# Side chains at the interface of a minibinder and an SCO family protein

The target, an SCO family protein from Acidocella sp.: MRRSFALLAALLLAAAHTARAQSAISVPDPSFGGNFTLLTSANMPVTLQNFHGTNLVLTFGASPPALARLAQALSLADPSGEKIRAALITTAPVTPPPRVTLLSGPAPAVRQAAAEYNATNPVLATKLFYFLGPTGKFIALIPTSLTPGQMAGQLKRLSR

The starting design, a 69-residue minibinder: DDDDDDDDISEEELAREFAEILDEAAEEGLEQVLRIAAYMLKNAPPEVRPVYRTALRKIKKKLKSKADD

Predicted structure:
Amino acid sequence: MRRSFALLAALLLAAAHTARAQSAISVPDPSFGGNFTLLTSANMPVTLQNFHGTNLVLTFGASPPALARLAQALSLADPSGEKIRAALITTAPVTPPPRVTLLSGPAPAVRQAAAEYNATNPVLATKLFYFLGPTGKFIALIPTSLTPGQMAGQLKRLSR
Amino acid sequence: DDDDDDDDISEEELAREFAEILDEAAEEGLEQVLRIAAYMLKNAPPEVRPVYRTALRKIKKKLKSKADD
């Protein structure tokens, strides 16, 4: 317990230094998320507004095993499928598991959606899930390496 | 006596996972990592911010070490 307070104090000081270093070495202003217009596999246009009212998990390049873990985690955290939706945004010709919607489209549109989440970085795209609130606000990250149970725990905590 | 929450991930373990991922991502794009970190510290729910703060501290140490090269 005492170590948690010391870590928090040190992190706050480090955050101040990080912000100052950001100013010294060309740091972009924080702005994340945004709308997109993409296509389902049935060639139907979908925007972020189509997911309003539910939490949304986005991925831009998670591997098939990571997607399988996500699908299992969704079944554990939201068995009815009514609270948390998930989408893979890619131009790749992949078939995601049942709980994950494929969103695609012209390469510029897919790239623009990824850029809004900094997911043009391949590590961020493949190793992180992006968790959005029911209004479409990006609120958290989930490592794709978590076990299905650990991931379900994060999904439950975040979707409160 | 056995904790049936074995699937839970501790805050410290989660911070280690984030630190490793963000550290690897910084090799591909430092500015992208700084942008997402700044966003999360400002906009993430308060209960998850300590995880990001801890991860960023570890990243800052590596970035300083790399800059000294």

The site centres on a hydrophobic patch formed by the target's Phe32, Leu124, Leu128, Phe138, Leu141 and Pro143, with polar Asn118, Thr120 and Asn121 alongside. The binder's helix 1 lies against Leu128 and Pro143, and its helix 2 against Phe32 and Phe138. Every structure and every effect on binding here is a computer model's prediction, not a measurement.

Each candidate is made from the running best and compared with it. Changes always refer to binder residues.

## Helix 3 and the loop before it

Lys60→Arg, in helix 3, is likely a wash. Neither side chain makes steady contact with the target, and the positive charge is conserved, so the interface has little reason to respond.

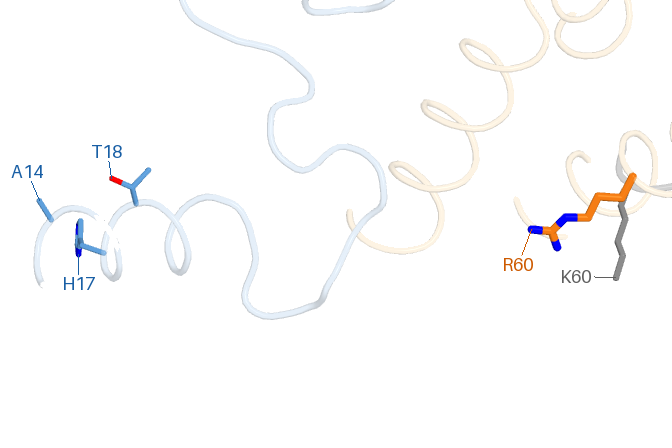
Lys60→Arg near target Ala14, His17 and Thr18, with the old side chain gray, the new one orange and target residues blue. Dashes in these pictures mark polar contacts in a single prediction; a bond that most other predictions lack is treated as absent in the text.

With Pro45→Leu, the binder is predicted to hold the target about as firmly. This loop proline rests against target Ile139, whereas leucine finds no lasting partner in a shifted pose. The proline's contact appears dispensable, and the starting design remains the running best.

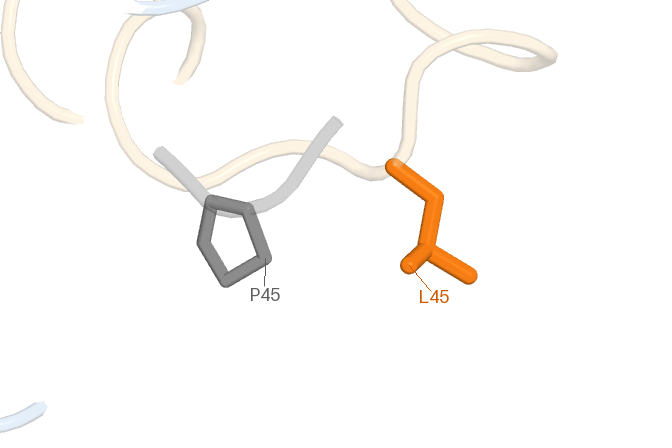
Pro45→Leu, with no target residue close enough to be drawn.

## Helices 1 and 2 on the hydrophobic patch

Per the model, Phe18→Trp with Ala38→Trp probably impairs recognition of the target. In helix 1, Trp18 keeps the phenylalanine's contacts with target Leu128, Leu141 and Pro143 and adds Ile142, while position 38 in helix 2 stays unengaged. The pose shifts, and binder Ile36 and Met40 lose target Phe138 and Ala140, respectively. Extra bulk may displace helix 2, though either tryptophan could be responsible.

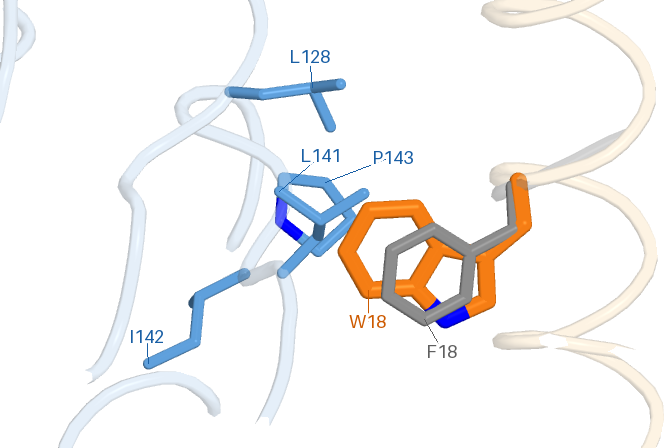
Phe18→Trp with target Leu128, Leu141, Ile142 and Pro143.

Leu14→Asp with Ile21→Val is likely a large setback. Both helix 1 residues originally lean on target Pro143. Aspartate only grazes it, and the shorter valine keeps target Lys127 and Leu128 but no longer reaches the proline. Stripping nonpolar cover from that ring plausibly explains the loss, although the two changes cannot be separated.

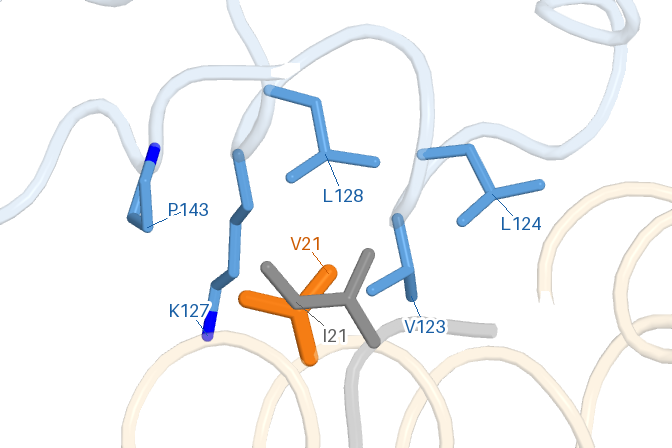
Ile21→Val with target Val123, Leu124, Lys127, Leu128 and Pro143.

With Arg35→Ala, the binder is expected to hold the target about as firmly. Arginine, in helix 2, lies against target Phe32 and hydrogen-bonds to Asn118. Alanine merely brushes both as the pose shifts, so this design seems able to spare those interactions.

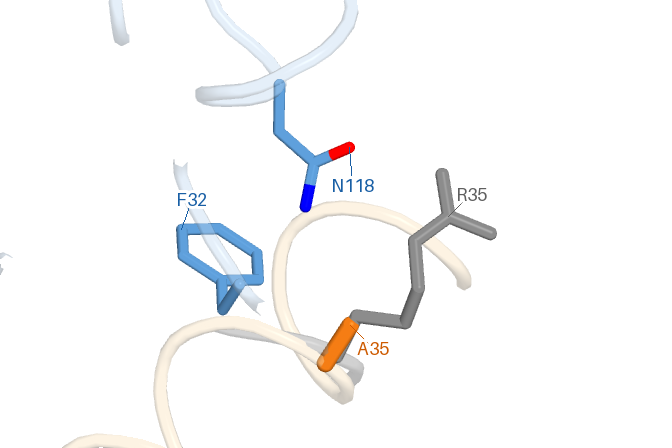
Arg35→Ala with target Phe32 and Asn118.

Per the model, Leu14→Glu with Pro45→Trp probably impairs recognition severely. The original residues touch target Pro143 and Ile139, respectively, but the candidate cannot be placed reliably, so its contacts are unknown. An acid at position 14 again accompanies a large loss, suggesting that charge suits this nonpolar spot poorly, though the tryptophan may contribute.

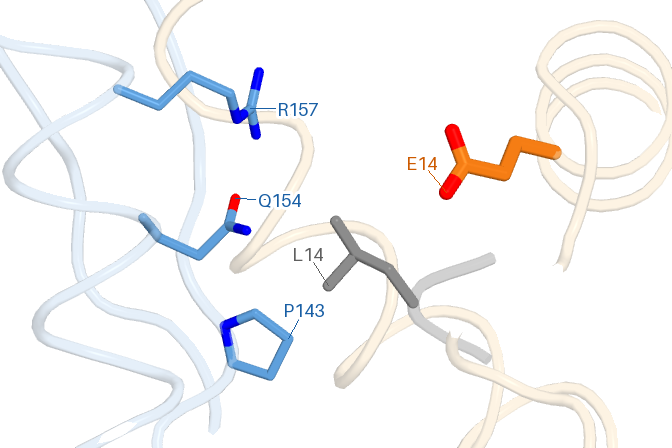
Leu14→Glu laid onto the earlier pose, with target Pro143, Gln154 and Arg157.

Arg35→Gln with Ala38→Gln likely makes little difference. Gln35 preserves the contact with target Phe32 and the hydrogen bond to Asn118 and adds Pro30, while Gln38 just skims target Asp29. A neutral amide can apparently stand in for arginine here.

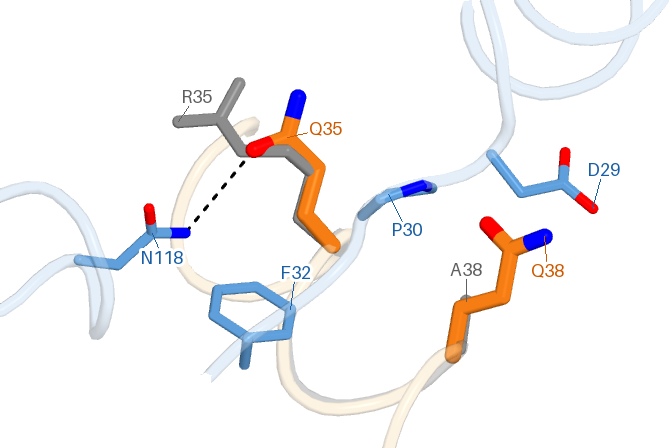
Arg35→Gln and Ala38→Gln with target Asp29, Pro30, Phe32 and Asn118.

With Ile36→Leu, the binder is predicted to hold the target more firmly, and this candidate becomes the running best. Leucine keeps the isoleucine's contacts with target Phe32, Phe138 and Leu141 and also reaches Leu124. The pose shifts, bringing binder Asn43 against target Lys137. Leucine is the same size but branches farther from the backbone, which may fit this hydrophobic patch better and generally suits a helix.

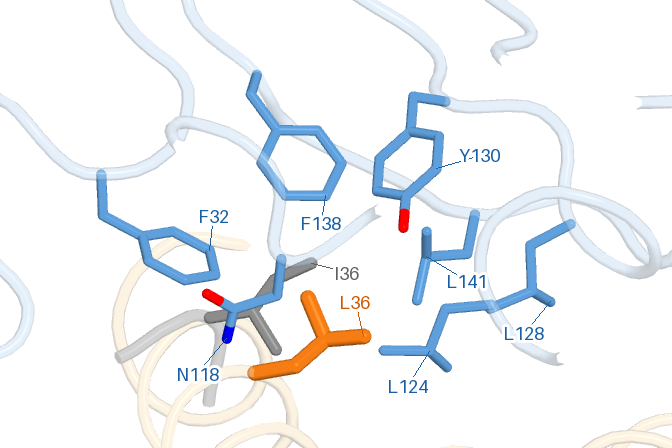
Ile36→Leu with target Phe32, Leu124, Phe138, Leu141 and their neighbours.

## The chain ends and the polar edge

Per the model, Lys60→Glu probably leaves recognition intact. Glutamate settles against target Leu13, where lysine has no steady partner. Since arginine is also tolerated, charge seems to matter little at this position.

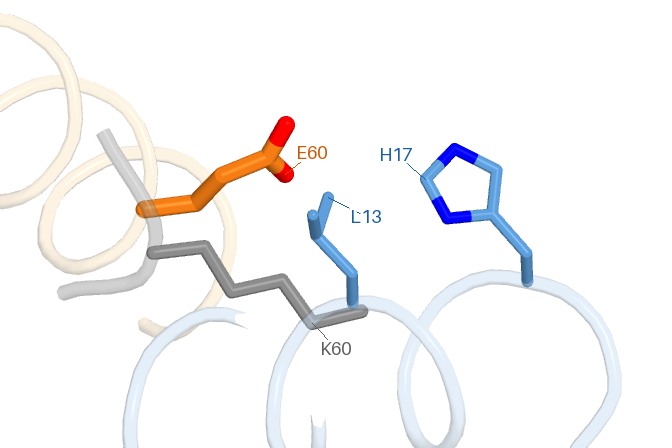
Lys60→Glu with target Leu13 and His17.

Asp7→Gly with Ala25→Leu is likely a major setback. Position 7, in the N-terminal loop, makes only glancing contact before and after. In helix 1, Leu25 still meets target Val123 and Leu124 but loses the alanine's backbone hydrogen bond to Asn121, and binder Gln32 loses hydrogen bonds to target Asn118 and Thr120. The larger side chain may pry this polar edge open, though the pairing leaves that uncertain.

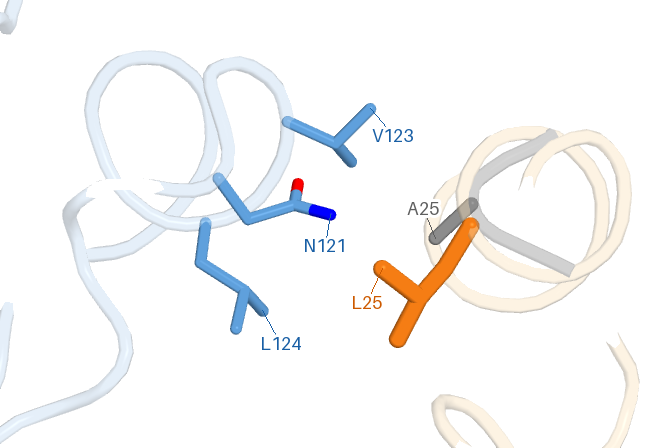
Ala25→Leu with target Asn121, Val123 and Leu124.

With Asp68→Ala, the modelled binder holds the target about as firmly. This position at the end of helix 3 has no stable target contact with either residue, consistent with its charge being unimportant.

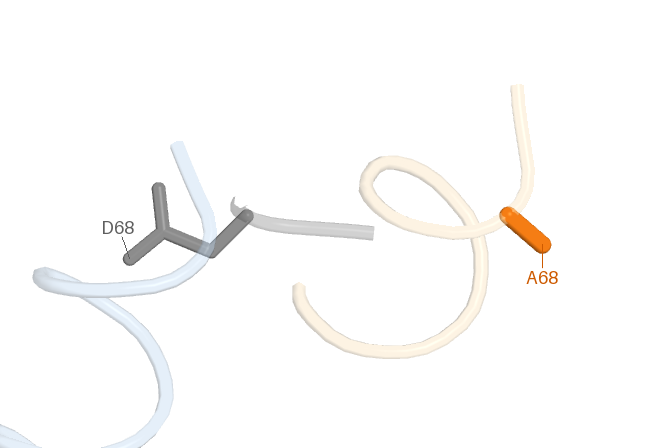
Asp68→Ala, with no target residue near enough to be drawn.

Per the model, Gln32→Arg with Val48→Pro probably impairs recognition severely. In helix 2, Gln32 hydrogen-bonds to target Asn118, Thr120 and Asn121, a network that the longer, charged arginine fails to reproduce. Pro48 sits more closely against target Leu158 than valine does, but could distort helix 3. Binder Leu36 and Tyr39 also lose a contact and a hydrogen bond, respectively, with target Phe138. Either change could be the cause.

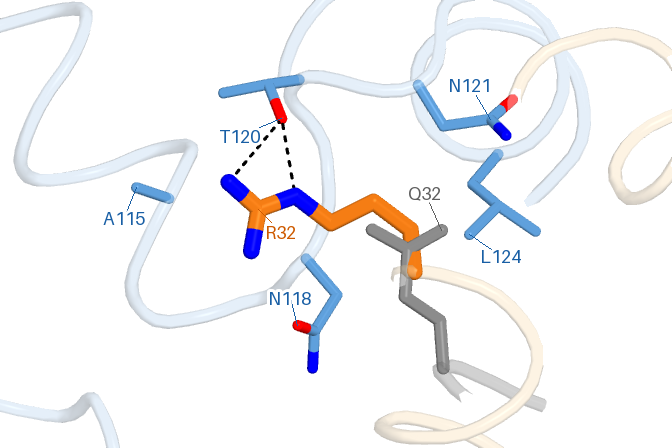
Gln32→Arg with target Ala115, Asn118, Thr120, Asn121 and Leu124.

## Helix 2 and the target strand around Ile139

Ala44→Met with Val48→Tyr is likely a setback. In the loop, methionine only brushes target Ile139, as alanine does. Tyr48 turns valine's faint contact with target Leu158 into a close one and hydrogen-bonds to Gln154, while binder Tyr52 loses its packing against target Leu141. These contacts do not clearly explain the decline.

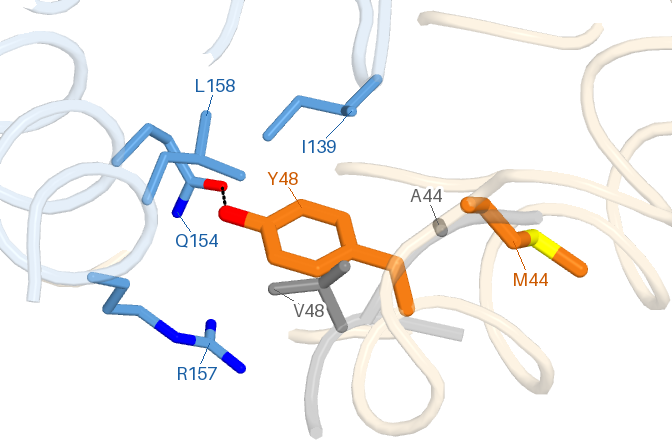
Val48→Tyr and Ala44→Met with target Ile139, Gln154, Arg157 and Leu158.

With Arg35→Ser, the binder is expected to hold the target about as firmly. The small hydroxyl side chain gives up target Phe32 but still hydrogen-bonds to Asn118, which may be enough here. The running best keeps arginine.

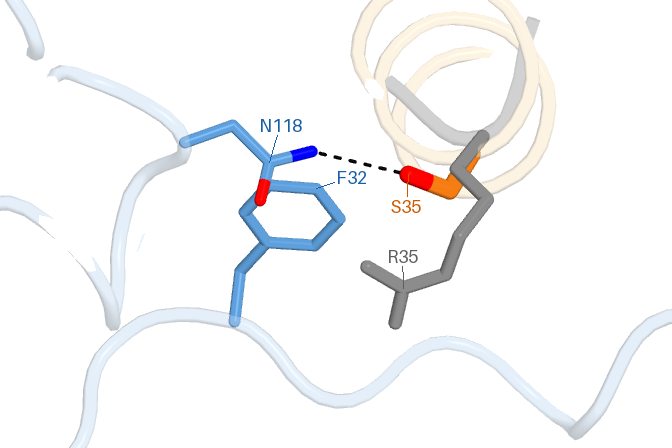
Arg35→Ser with target Phe32 and Asn118.

Per the model, Met40→Leu with Pro45→Leu probably enhances recognition, and both changes join Leu36 in the running best. Leu40 keeps target Phe138 and Leu141 while releasing Ala140. Proline at 45 only rests against target Ile139, but leucine also reaches Leu158 and Arg160 and forms a backbone-to-backbone hydrogen bond with Ile139. Unlike proline, it has a backbone NH to offer a strand. Binder Glu11 and Glu47 also gain a salt bridge and a backbone hydrogen bond, respectively, with target Arg157.

Pro45→Leu alone is neutral in predictions on the starting design. The gain may therefore come from Leu40, or from Leu45 acting together with Leu40 or Leu36.

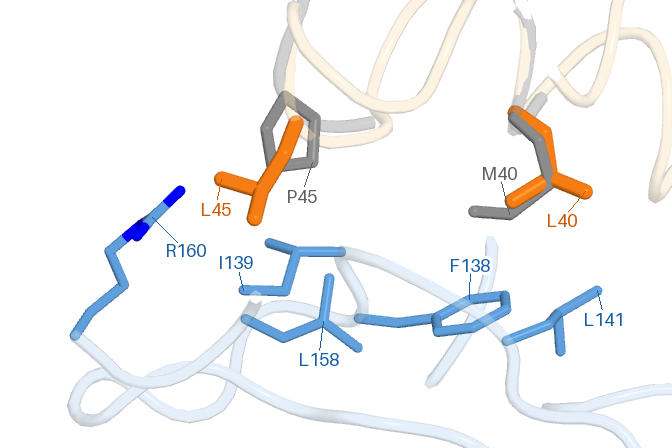
Met40→Leu and Pro45→Leu with target Phe138, Ile139, Leu141, Leu158 and Arg160.

## The N-terminal loop and the Asn118 region

Asp7→Gly on its own is likely a wash. Aspartate lies against target Gly149, which glycine only skims, and binder Leu41 loses target Ala16 at no evident cost. This points to Ala25→Leu as the damaging half of the earlier pair, although the surrounding design now differs.

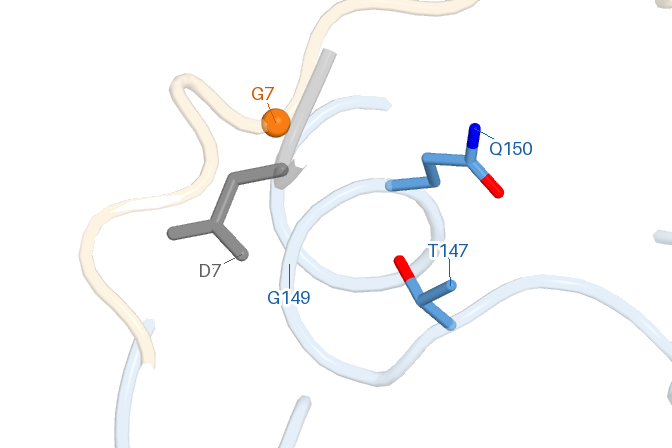
Asp7→Gly with target Thr147, Gly149 and Gln150.

With Ala25→Thr, the binder is predicted to hold the target less firmly. Threonine keeps target Leu124 but loses Val123 and, like leucine, the backbone hydrogen bond to Asn121. The salt bridge from binder Glu11 to target Arg157 also disappears. Both larger residues suggest that helix 1 needs a small side chain here to approach the target closely.

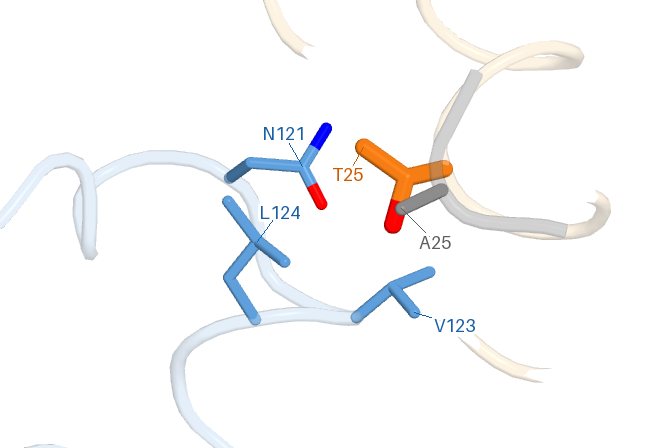
Ala25→Thr with target Asn121, Val123 and Leu124.

Per the model, Arg35→Ser in the current running best probably impairs recognition severely. Arginine now bridges the target's Ser31 backbone and Asn118 while lying against Phe32. Serine keeps Phe32 and a hydrogen bond to Ser31, but loses Asn118. Binder Leu36 and Tyr39 also lose their contact and hydrogen bond with target Phe138. Because serine and alanine are tolerated in earlier designs, the need for arginine seems specific to this one, where its reach may steady helix 2.

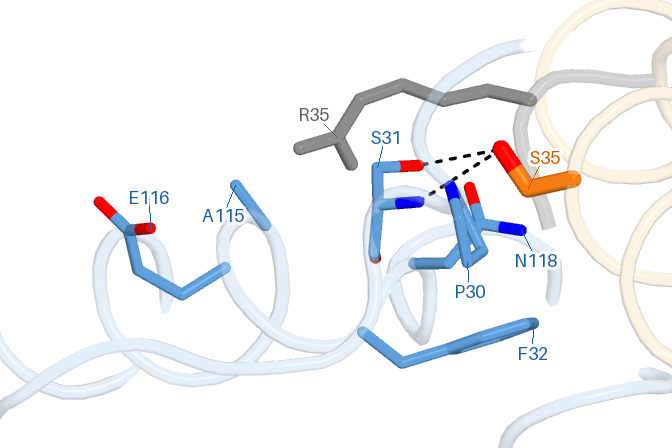
Arg35→Ser with target Ser31, Phe32, Asn118 and their neighbours.

## The interface as a whole

The best design overall carries Ile36→Leu, Met40→Leu and Pro45→Leu, and is predicted to bind better than the start, with a confidently modelled interface.

Its sequence: DDDDDDDDISEEELAREFAEILDEAAEEGLEQVLRLAAYLLKNALPEVRPVYRTALRKIKKKLKSKADD

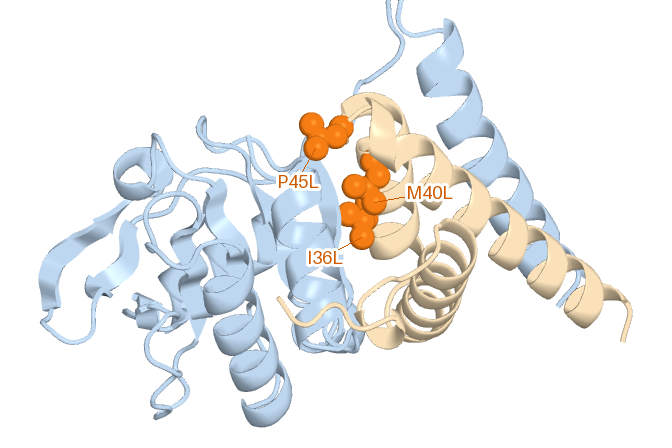
The whole final complex, with the target pale blue, the binder pale orange and side chains that differ from the start as orange spheres.

The predictions favor closely fitting nonpolar side chains over the target's hydrophobic patch. Binder Leu14, Phe18 and Ile21 cover target Pro143, while binder Leu36 and Tyr39 meet target Phe32 and Phe138. Leucine is preferred to isoleucine at 36, and leucines at 40 and 45 are favored as a pair along the target's Phe138–Leu141 stretch.

At the target's polar edge, from Asn118 to Asn121, the predictions favor a small alanine at binder position 25, a hydrogen-bonding glutamine at 32 and, once the three leucines are present, arginine at 35. Binder positions 7, 60 and 68 tolerate the changes tried.

The clearest things to avoid are threonine or anything bulkier at 25 and serine at 35 in the final design. Acids at 14, arginine at 32, proline at 48 and larger side chains at 18, 44 or 48 also look unfavorable, though that evidence comes only from paired changes.